Swaps in an antibody Fv against a Vibrio ANR family transcriptional regulator

Target, an ANR family transcriptional regulator from Vibrio (possibly one domain of it): MINQESPRYQSRAESARKQEINGQFELAFVSWSAAAESALCGQNRHWAQARADHCRAKIATQRRAQEMQEVVHV

Starting Fv, numbered sequentially along each chain: VH: QVQLVQSGAEVKKPGASVKVSCKASGYSINDFLIHWVRQAPGQRLEWMGWILPIIGIIKYSQKFQGRVTITRDTSASTAYMELSSLRSEDTAVYYCAGGNYKNGLLLGMRYWGQGTLVTVSS VL: DIQMTQSPSTLSASVGDRVTITCRASQSIGDDLAWYQQKPGKAPKLLIYDATSLQSGVPSRFSGSGSGTEFTLTISSLQPDDFATYYCQQGNYNSSTFGQGTKVEIK

Here is the predicted structure of the unmutated complex.
Amino acid sequence: MINQESPRYQSRAESARKQEINGQFELAFVSWSAAAESALCGQNRHWAQARADHCRAKIATQRRAQEMQEVVHV
Amino acid sequence: QVQLVQSGAEVKKPGASVKVSCKASGYSINDFLIHWVRQAPGQRLEWMGWILPIIGIIKYSQKFQGRVTITRDTSASTAYMELSSLRSEDTAVYYCAGGNYKNGLLLGMRYWGQGTLVTVSS
Amino acid sequence: DIQMTQSPSTLSASVGDRVTITCRASQSIGDDLAWYQQKPGKAPKLLIYDATSLQSGVPSRFSGSGSGTEFTLTISSLQPDDFATYYCQQGNYNSSTFGQGTKVEIK
């Protein structure tokens, strides 16, 4: 059961997936948020929103780890 | 009702710095991607950079790299743009502009501040 | 940076005319293009985003077309409220660039 989805969602989500796999969570957050905006299907919109939230959590975790290392060096 | 409210006009001397504020009302600044755009008298719009306040990522125009600093204070629901080493050609109206990614257009400049005139004169 | 070139720079037209403004990008930008209207002393107003999508509250006489490197804003029947300067704008991720503007004046 495939719902029609926008090409813009598909393109933005593919970019977001690649960015996420590469650990580029700041870029992936923007791409997932833009994908959610473009989604025609509610399931895809909720998925993209959840992925954006996931990326935001990963960014926060990465920054805390970086802050711990900077304290050691200062 | 989203409104971006900017700080008032400034008169500066060459070599000084200016810091313009942009406060979101009706929504948290964290709901926006905020651009900074300037317009000298009779000239085109010129993009200076953007900030995504919720995660703190910033992008600067190459033209302004090194002279512009974009920051935010999430507790005050406010973004800031500071331009240093001012010259007379920096005389312009400075705008903040953005979109709300939770309720619509993320990447467009749907909402605009009223503009802040910065005059640089000796 | 990507260069954005608008044509014409100035356009004289009468109420009721069909008006067409063109914007060209120096490289392909897909459909990452927006159109803005600006009146003197005012902030710009978003008209079209994603090249063809009409912003909420904008009259349907405005339409956008194009993709890649060439884009067009069309006003199907010019109204008195439409005399203004129009800008195209690309980007939002790496950089953003505005065209030089097109002033639409009363003939």

All structures and outcomes here are computed predictions, and none has been tested by experiment.

1. Problem: Heavy-chain G104, in CDR-H3, grazes target E37. What does swapping G to P at position 104 do? Solution: It is predicted to weaken binding, so the starting design remains the parent, the best design so far. The mutant cannot be placed reliably on the target, perhaps because proline restricts the loop's backbone.

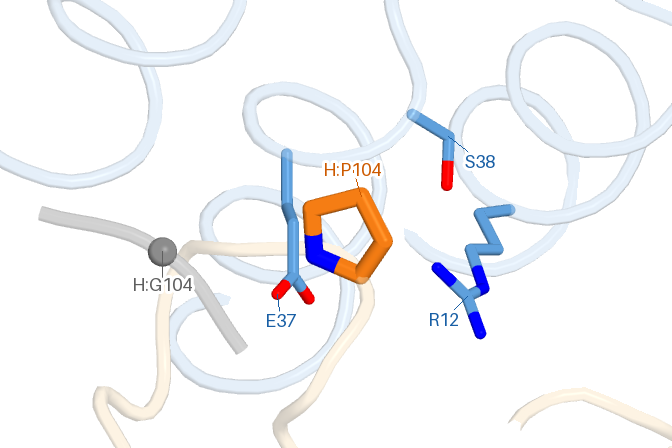
Heavy-chain G to P at position 104, laid onto the parent's pose, with the old residue gray, the new orange, and target R12, E37 and S38 blue. In every panel, a dashed line is a polar contact in that particular model; a bond that most other predictions lack is treated as absent in the text.

2. Problem: Heavy-chain I55 rests against target F29 and R56, with a backbone hydrogen bond to R63. Heavy-chain G56 grazes target R63, I57 meets target E26, and L106 covers target V30 and A34. What follows from I to S at position 55, G to D at 56, I to E at 57 and L to G at 106? Solution: A large predicted loss, with no dependable pose, so the parent stays. Removing so much hydrophobic surface is a likely cause, though no single swap can be blamed.

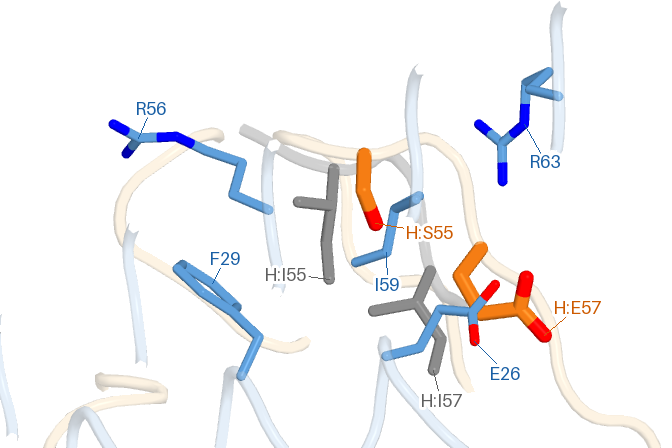
Heavy-chain I to S at 55 and I to E at 57, with target E26, F29, R56 and R63.

3. Problem: Light-chain D31, in CDR-L1, just reaches target R8. Does D to E at position 31 matter? Solution: Predicted binding is essentially unchanged, and the parent stays. E31 makes a backbone hydrogen bond to target R8, but either acid probably suits that positive neighbor.

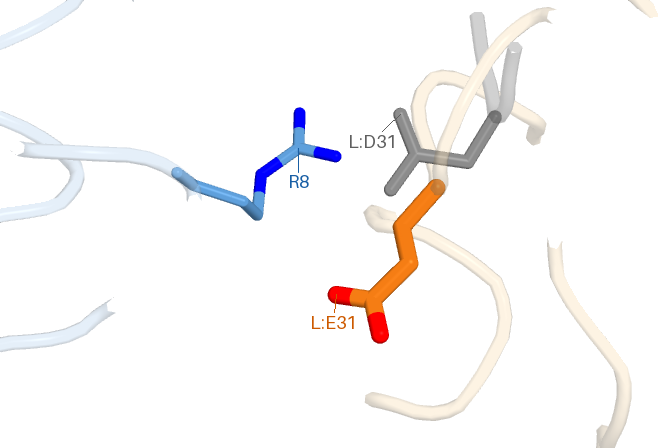
Light-chain D to E at 31, with target R8.

4. Problem: Heavy-chain I55 meets target F29, R56 and R63. Light-chain D31 grazes target R8, D50 forms salt bridges with target R8 and R12, and Y93 lies against target V30. What about heavy-chain I to F at position 55 with light-chain D to H at 31, D to V at 50 and Y to H at 93? Solution: The set is predicted to be harmless, without a gain, and is not kept. In a shifted pose, F55 retains the old contacts, H31 and V50 disengage, and H93 meets target V30, S31 and A34, hydrogen bonding to S31. A new salt bridge from light-chain D32 to target R12 may offset the lost ones.

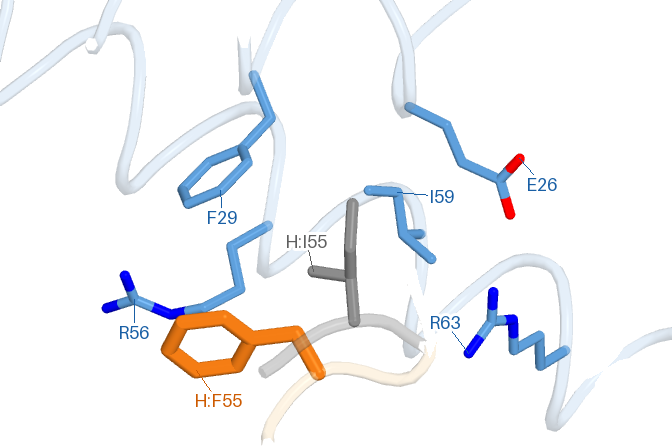
Heavy-chain I to F at 55, with target F29, R56 and R63.

5. Problem: Light-chain D32 forms a salt bridge with target R8. How does D to P at position 32 fare? Solution: The mutant is expected to bind about as well as the parent, which stays. P32 only brushes target R12, so the bridge seems dispensable, possibly because other acids lie nearby.

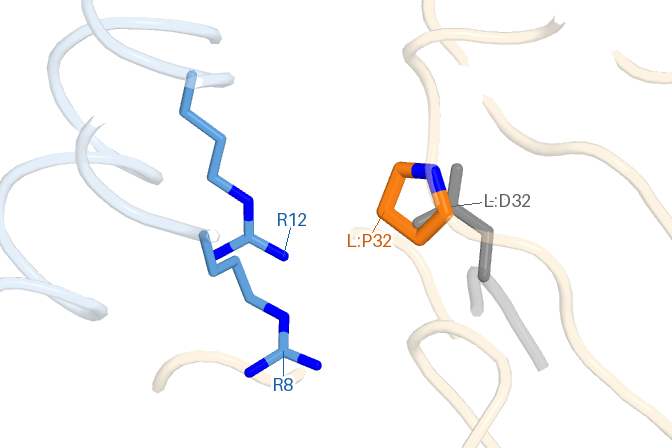
Light-chain D to P at 32, with target R8 and R12.

6. Problem: Heavy-chain G104 sits at the edge of target E37. What comes of G to Y at position 104? Solution: Predicted binding holds level, and the parent stays. The pose moves, Y104 skims target R12, and heavy-chain I54 and L106 leave target R56 and A34 respectively. Bulk appears tolerable here, which suggests that proline's trouble lies in its backbone.

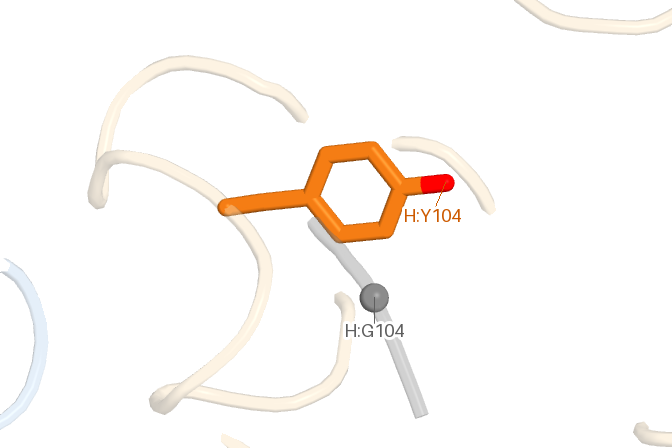
Heavy-chain G to Y at 104, with the parent laid onto the new pose.

7. Problem: Heavy-chain I55, in CDR-H2, lies against target F29 and R56 and has a backbone hydrogen bond to R63. What does I to Q at position 55 do? Solution: This mutant is expected to be a weaker binder and is dropped. Its placement is uncertain, but a polar amide probably suits the target's F29 ring and R56 stem less than a hydrophobic side chain does.

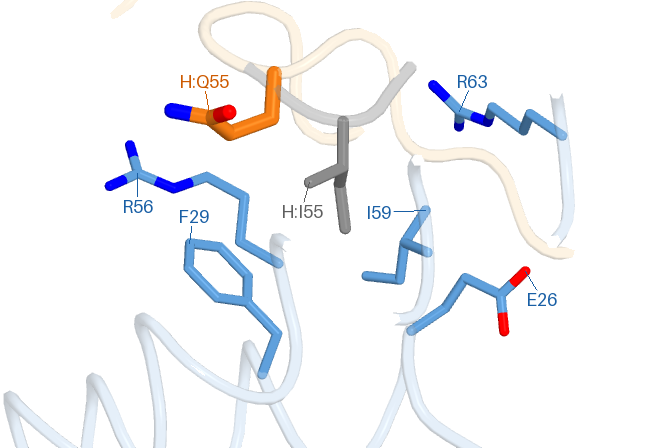
Heavy-chain I to Q at 55, with target F29, R56 and R63.

8. Problem: Heavy-chain I57 meets target E26, and heavy-chain L106 covers target V30 and A34. What about I to E at position 57 with L to Y at 106? Solution: The pair is predicted to weaken binding greatly, and the parent stays. No reliable pose emerges. E57 may repel target E26, or tyrosine may crowd the helix, but the two effects cannot be separated.

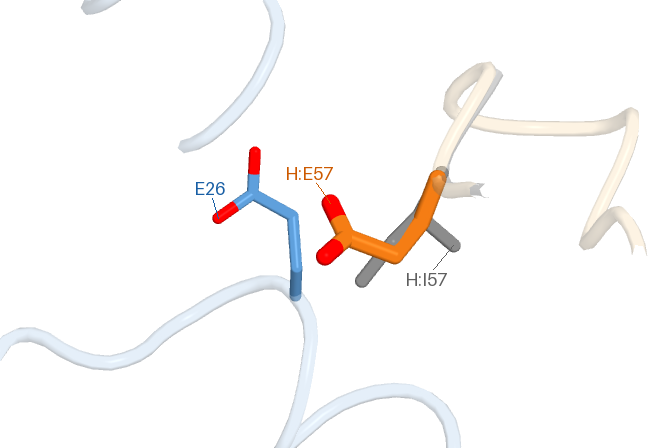
Heavy-chain I to E at 57, laid onto the parent's pose, with target E26.

9. Problem: Light-chain N94, in CDR-L3, has no lasting contact with the target. Does N to L at position 94 change anything? Solution: It is predicted to strengthen binding, and this mutant becomes the parent. L94 lightly meets target Q19, L27 and S31. Heavy-chain I57 gains target F29, and light-chain D32 and Y93 engage target R12, while heavy-chain I54 leaves target R56. A nonpolar side chain near target L27 may help seat the whole Fv.

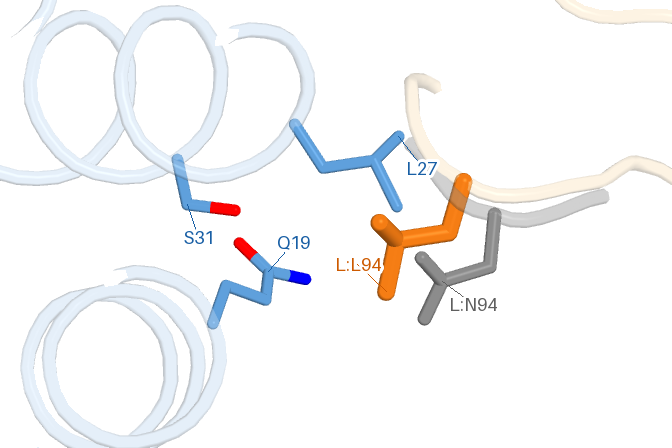
Light-chain N to L at 94, with the parent laid onto the new pose beside target Q19, L27 and S31.

10. Problem: Heavy-chain G56 brushes target R63. What does G to D at position 56 do alone? Solution: It gives a predicted gain and is carried forward. D56 makes a backbone hydrogen bond to target R63, and their opposite charges plausibly help. The accompanying swaps in mutant 2 apparently mask this benefit.

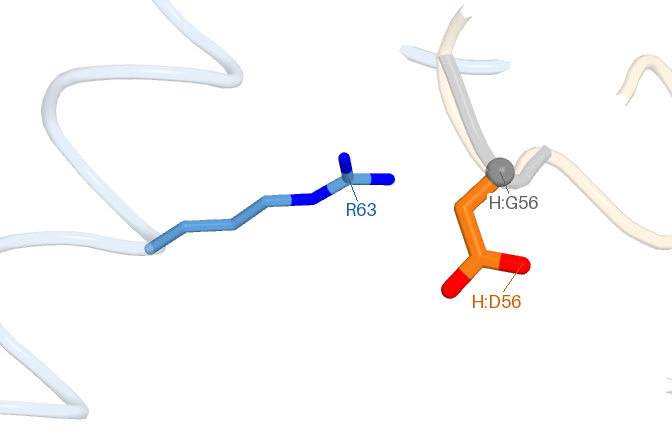
Heavy-chain G to D at 56, with target R63.

11. Problem: Light-chain L94 skims target Q19, L27 and S31. With heavy-chain D56 present, what does L to N at position 94 do? Solution: The reversal is predicted to be harmful, so leucine stays. N94 disengages and heavy-chain I57 loses target F29 and V30, although heavy-chain I54 and I55 gain contacts. Leucine again seems to influence how the Fv sits.

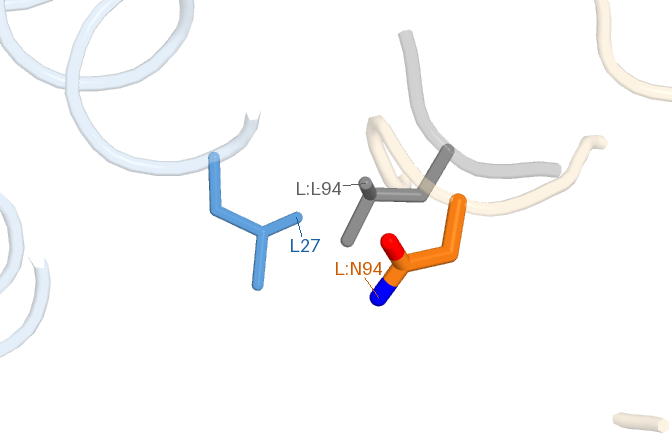
Light-chain L to N at 94, with the parent laid onto the new pose beside target L27.

12. Problem: Heavy-chain L52, in CDR-H2, presses against target F29. How does L to M at position 52 fare? Solution: A weaker binder is expected, and the parent stays. M52 still meets target F29, and heavy-chain I54 and L105 gain contacts, but heavy-chain I57 loses target F29 and V30. Branched leucine may fit this patch better than flexible methionine.

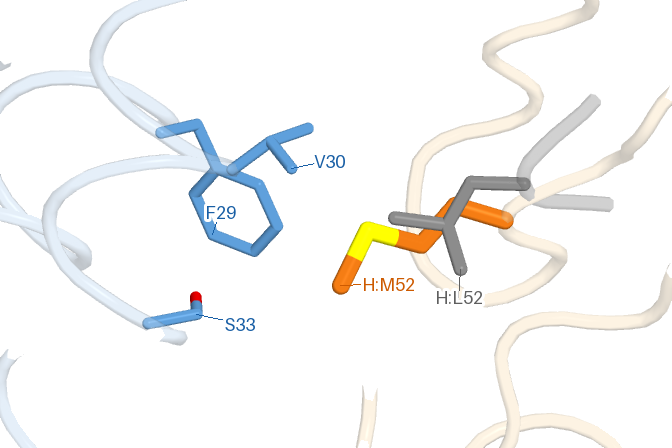
Heavy-chain L to M at 52, with target F29, V30 and S33.

13. Problem: Heavy-chain I55 meets target F29, R56 and R63, heavy-chain G104 and L106 graze target E37, and light-chain Y93 covers target V30, S31 and A34. What follows from heavy-chain I to F at position 55, G to E at 104 and L to G at 106, plus light-chain Y to P at 93? Solution: The result is a predicted loss, and none is kept. F55 preserves the old contacts and E104 makes a backbone hydrogen bond to target E37, but G106 and P93 touch the target only faintly. Losing the tyrosine's coverage is one possible cause among several.

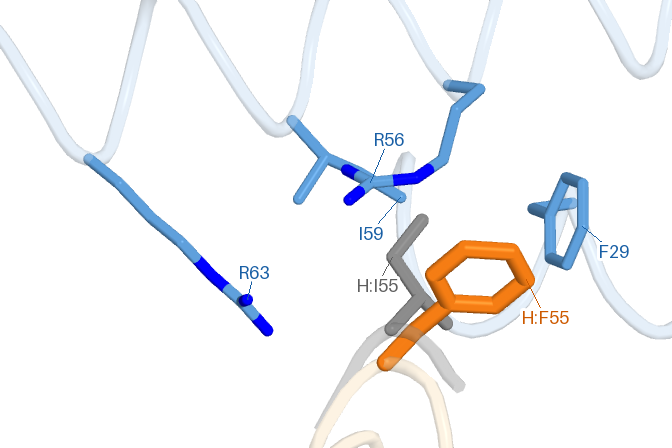
Heavy-chain I to F at 55, with target F29, R56, I59 and R63.

14. Problem: Light-chain Y93 spans target V30, S31 and A34. What does Y to L at position 93 do? Solution: It is predicted to weaken binding, so tyrosine stays. L93 holds target V30 and S31 but misses A34, and despite gains elsewhere, heavy-chain I57 loses target F29 and V30. A flat ring probably covers this helix face better.

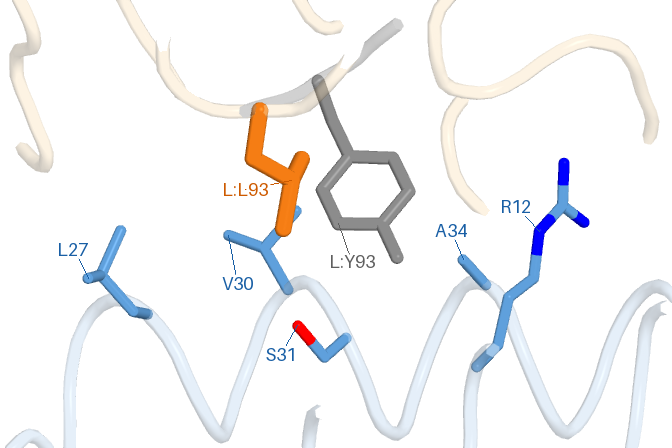
Light-chain Y to L at 93, with target V30, S31 and A34.

15. Problem: Light-chain Y93 still lies across target V30, S31 and A34. What about Y to R at position 93? Solution: The swap is predicted to be harmful and is dropped. The Fv takes a different pose, in which R93 finds no stable partner. A positive charge may be ill suited to this largely nonpolar patch near target R12.

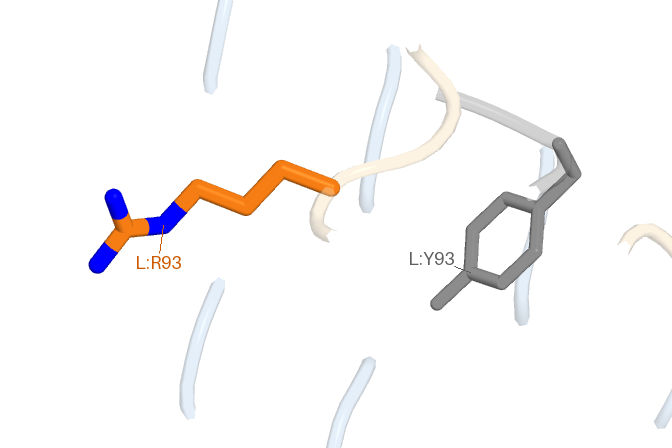
Light-chain Y to R at 93, with the parent laid onto the new pose.

16. Problem: Heavy-chain Y101, in CDR-H3, grazes target F29, while light-chain G30, in CDR-L1, makes no consistent contact. What comes of Y to F at position 101 with G to L at 30? Solution: This mutant is expected to be a stronger binder and becomes the parent. F101 settles against target F29 and S33, and L30 brushes target P7, R8 and S11. Heavy-chain G104 adds a backbone hydrogen bond to target E37, and light-chain D32 a salt bridge to target R8. Added nonpolar contact from either swap could be responsible.

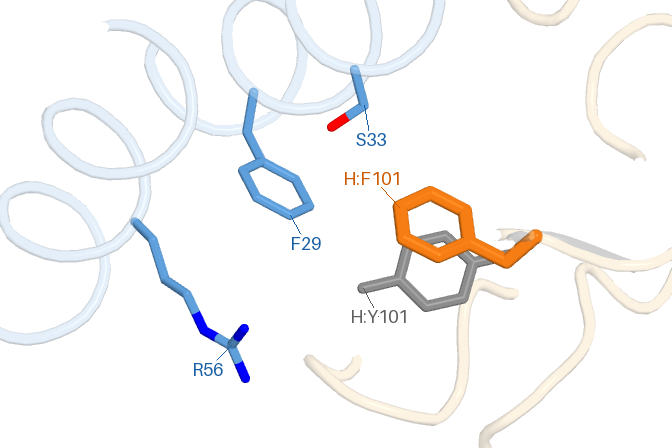
Heavy-chain Y to F at 101, with target F29, S33 and R56.

17. Problem: Heavy-chain I55 meets target F29, R56 and R63, heavy-chain K102 skims target E37, and light-chain G91 and N92 have no regular target partner. What about heavy-chain I to L at position 55 and K to R at 102, with light-chain G to Y at 91 and N to S at 92? Solution: Together they are predicted to be helpful, and all are carried forward. L55 keeps the old contacts, Y91 grazes target R12, and R102 and S92 are unengaged. Light-chain L94 settles onto target L27 and V30, heavy-chain L106 replaces G104 in bonding to target E37, and heavy-chain F101 loses its packing against target F29. These mixed changes do not single out a cause.

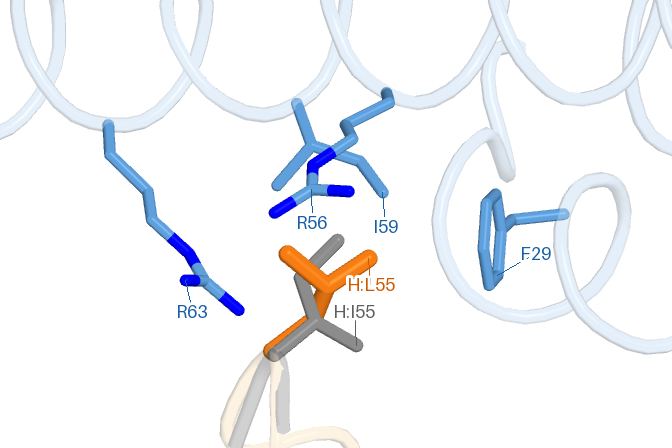
Heavy-chain I to L at 55, with target F29, R56, I59 and R63.

18. Problem: Heavy-chain N103, in CDR-H3, makes no persistent target contact. Does N to E at position 103 matter? Solution: It brings a predicted loss, and the parent stays. E103 is also unengaged, while heavy-chain L106 gains target A34, so the contacts do not explain the result. Longer-range repulsion from target E37 is one possibility.

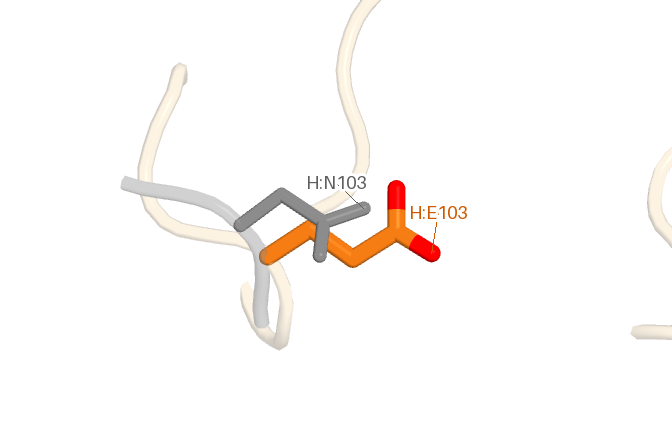
Heavy-chain N to E at 103.

The best design overall is mutant 17, which has a confidently modelled interface and is predicted to bind far more strongly than the starting Fv: VH: QVQLVQSGAEVKKPGASVKVSCKASGYSINDFLIHWVRQAPGQRLEWMGWILPILDIIKYSQKFQGRVTITRDTSASTAYMELSSLRSEDTAVYYCAGGNFRNGLLLGMRYWGQGTLVTVSS VL: DIQMTQSPSTLSASVGDRVTITCRASQSILDDLAWYQQKPGKAPKLLIYDATSLQSGVPSRFSGSGSGTEFTLTISSLQPDDFATYYCQQYSYLSSTFGQGTKVEIK

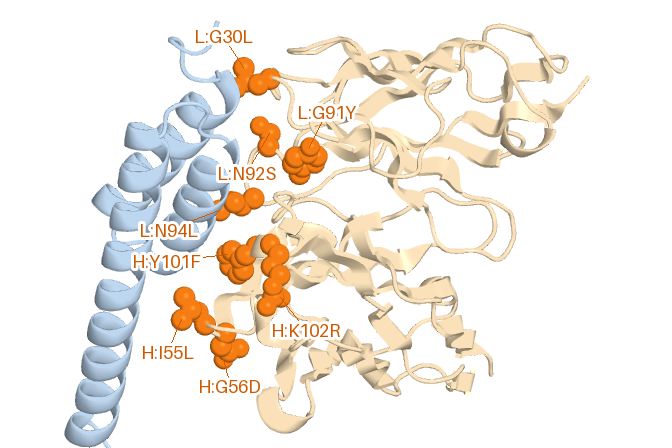
The final complex, with the target pale blue, the binder pale orange, and side chains that differ from the start as orange spheres.

The predictions favor hydrophobic cover for the target helix around L27, F29, V30 and A34. Heavy-chain W50, L52, L55, I57 and L107 supply it, along with light-chain L94. Leucine is preferred to methionine at heavy-chain 52 and to asparagine at light-chain 94, while heavy-chain 55 keeps its contacts as I, L or F. Light-chain 93 appears to prefer a ring, although it is not a main contact in the final complex. Heavy-chain F101 and light-chain L30 are favored as a pair.

Around this core, the predictions favor acids facing the target's arginines: heavy-chain D56 by target R63, and light-chain D31, D32 and D50 by target R8 and R12, though none of those light-chain acids seems essential in the starting design. Heavy-chain L105 and L106 hold target E37 through backbone hydrogen bonds.

They disfavor glutamine at heavy-chain 55, glutamate at heavy-chain 103, proline at heavy-chain 104, and leucine or arginine at light-chain 93. Above all, they argue against combining glutamate at heavy-chain 57 with replacement of heavy-chain L106, the pattern shared by the largest predicted losses.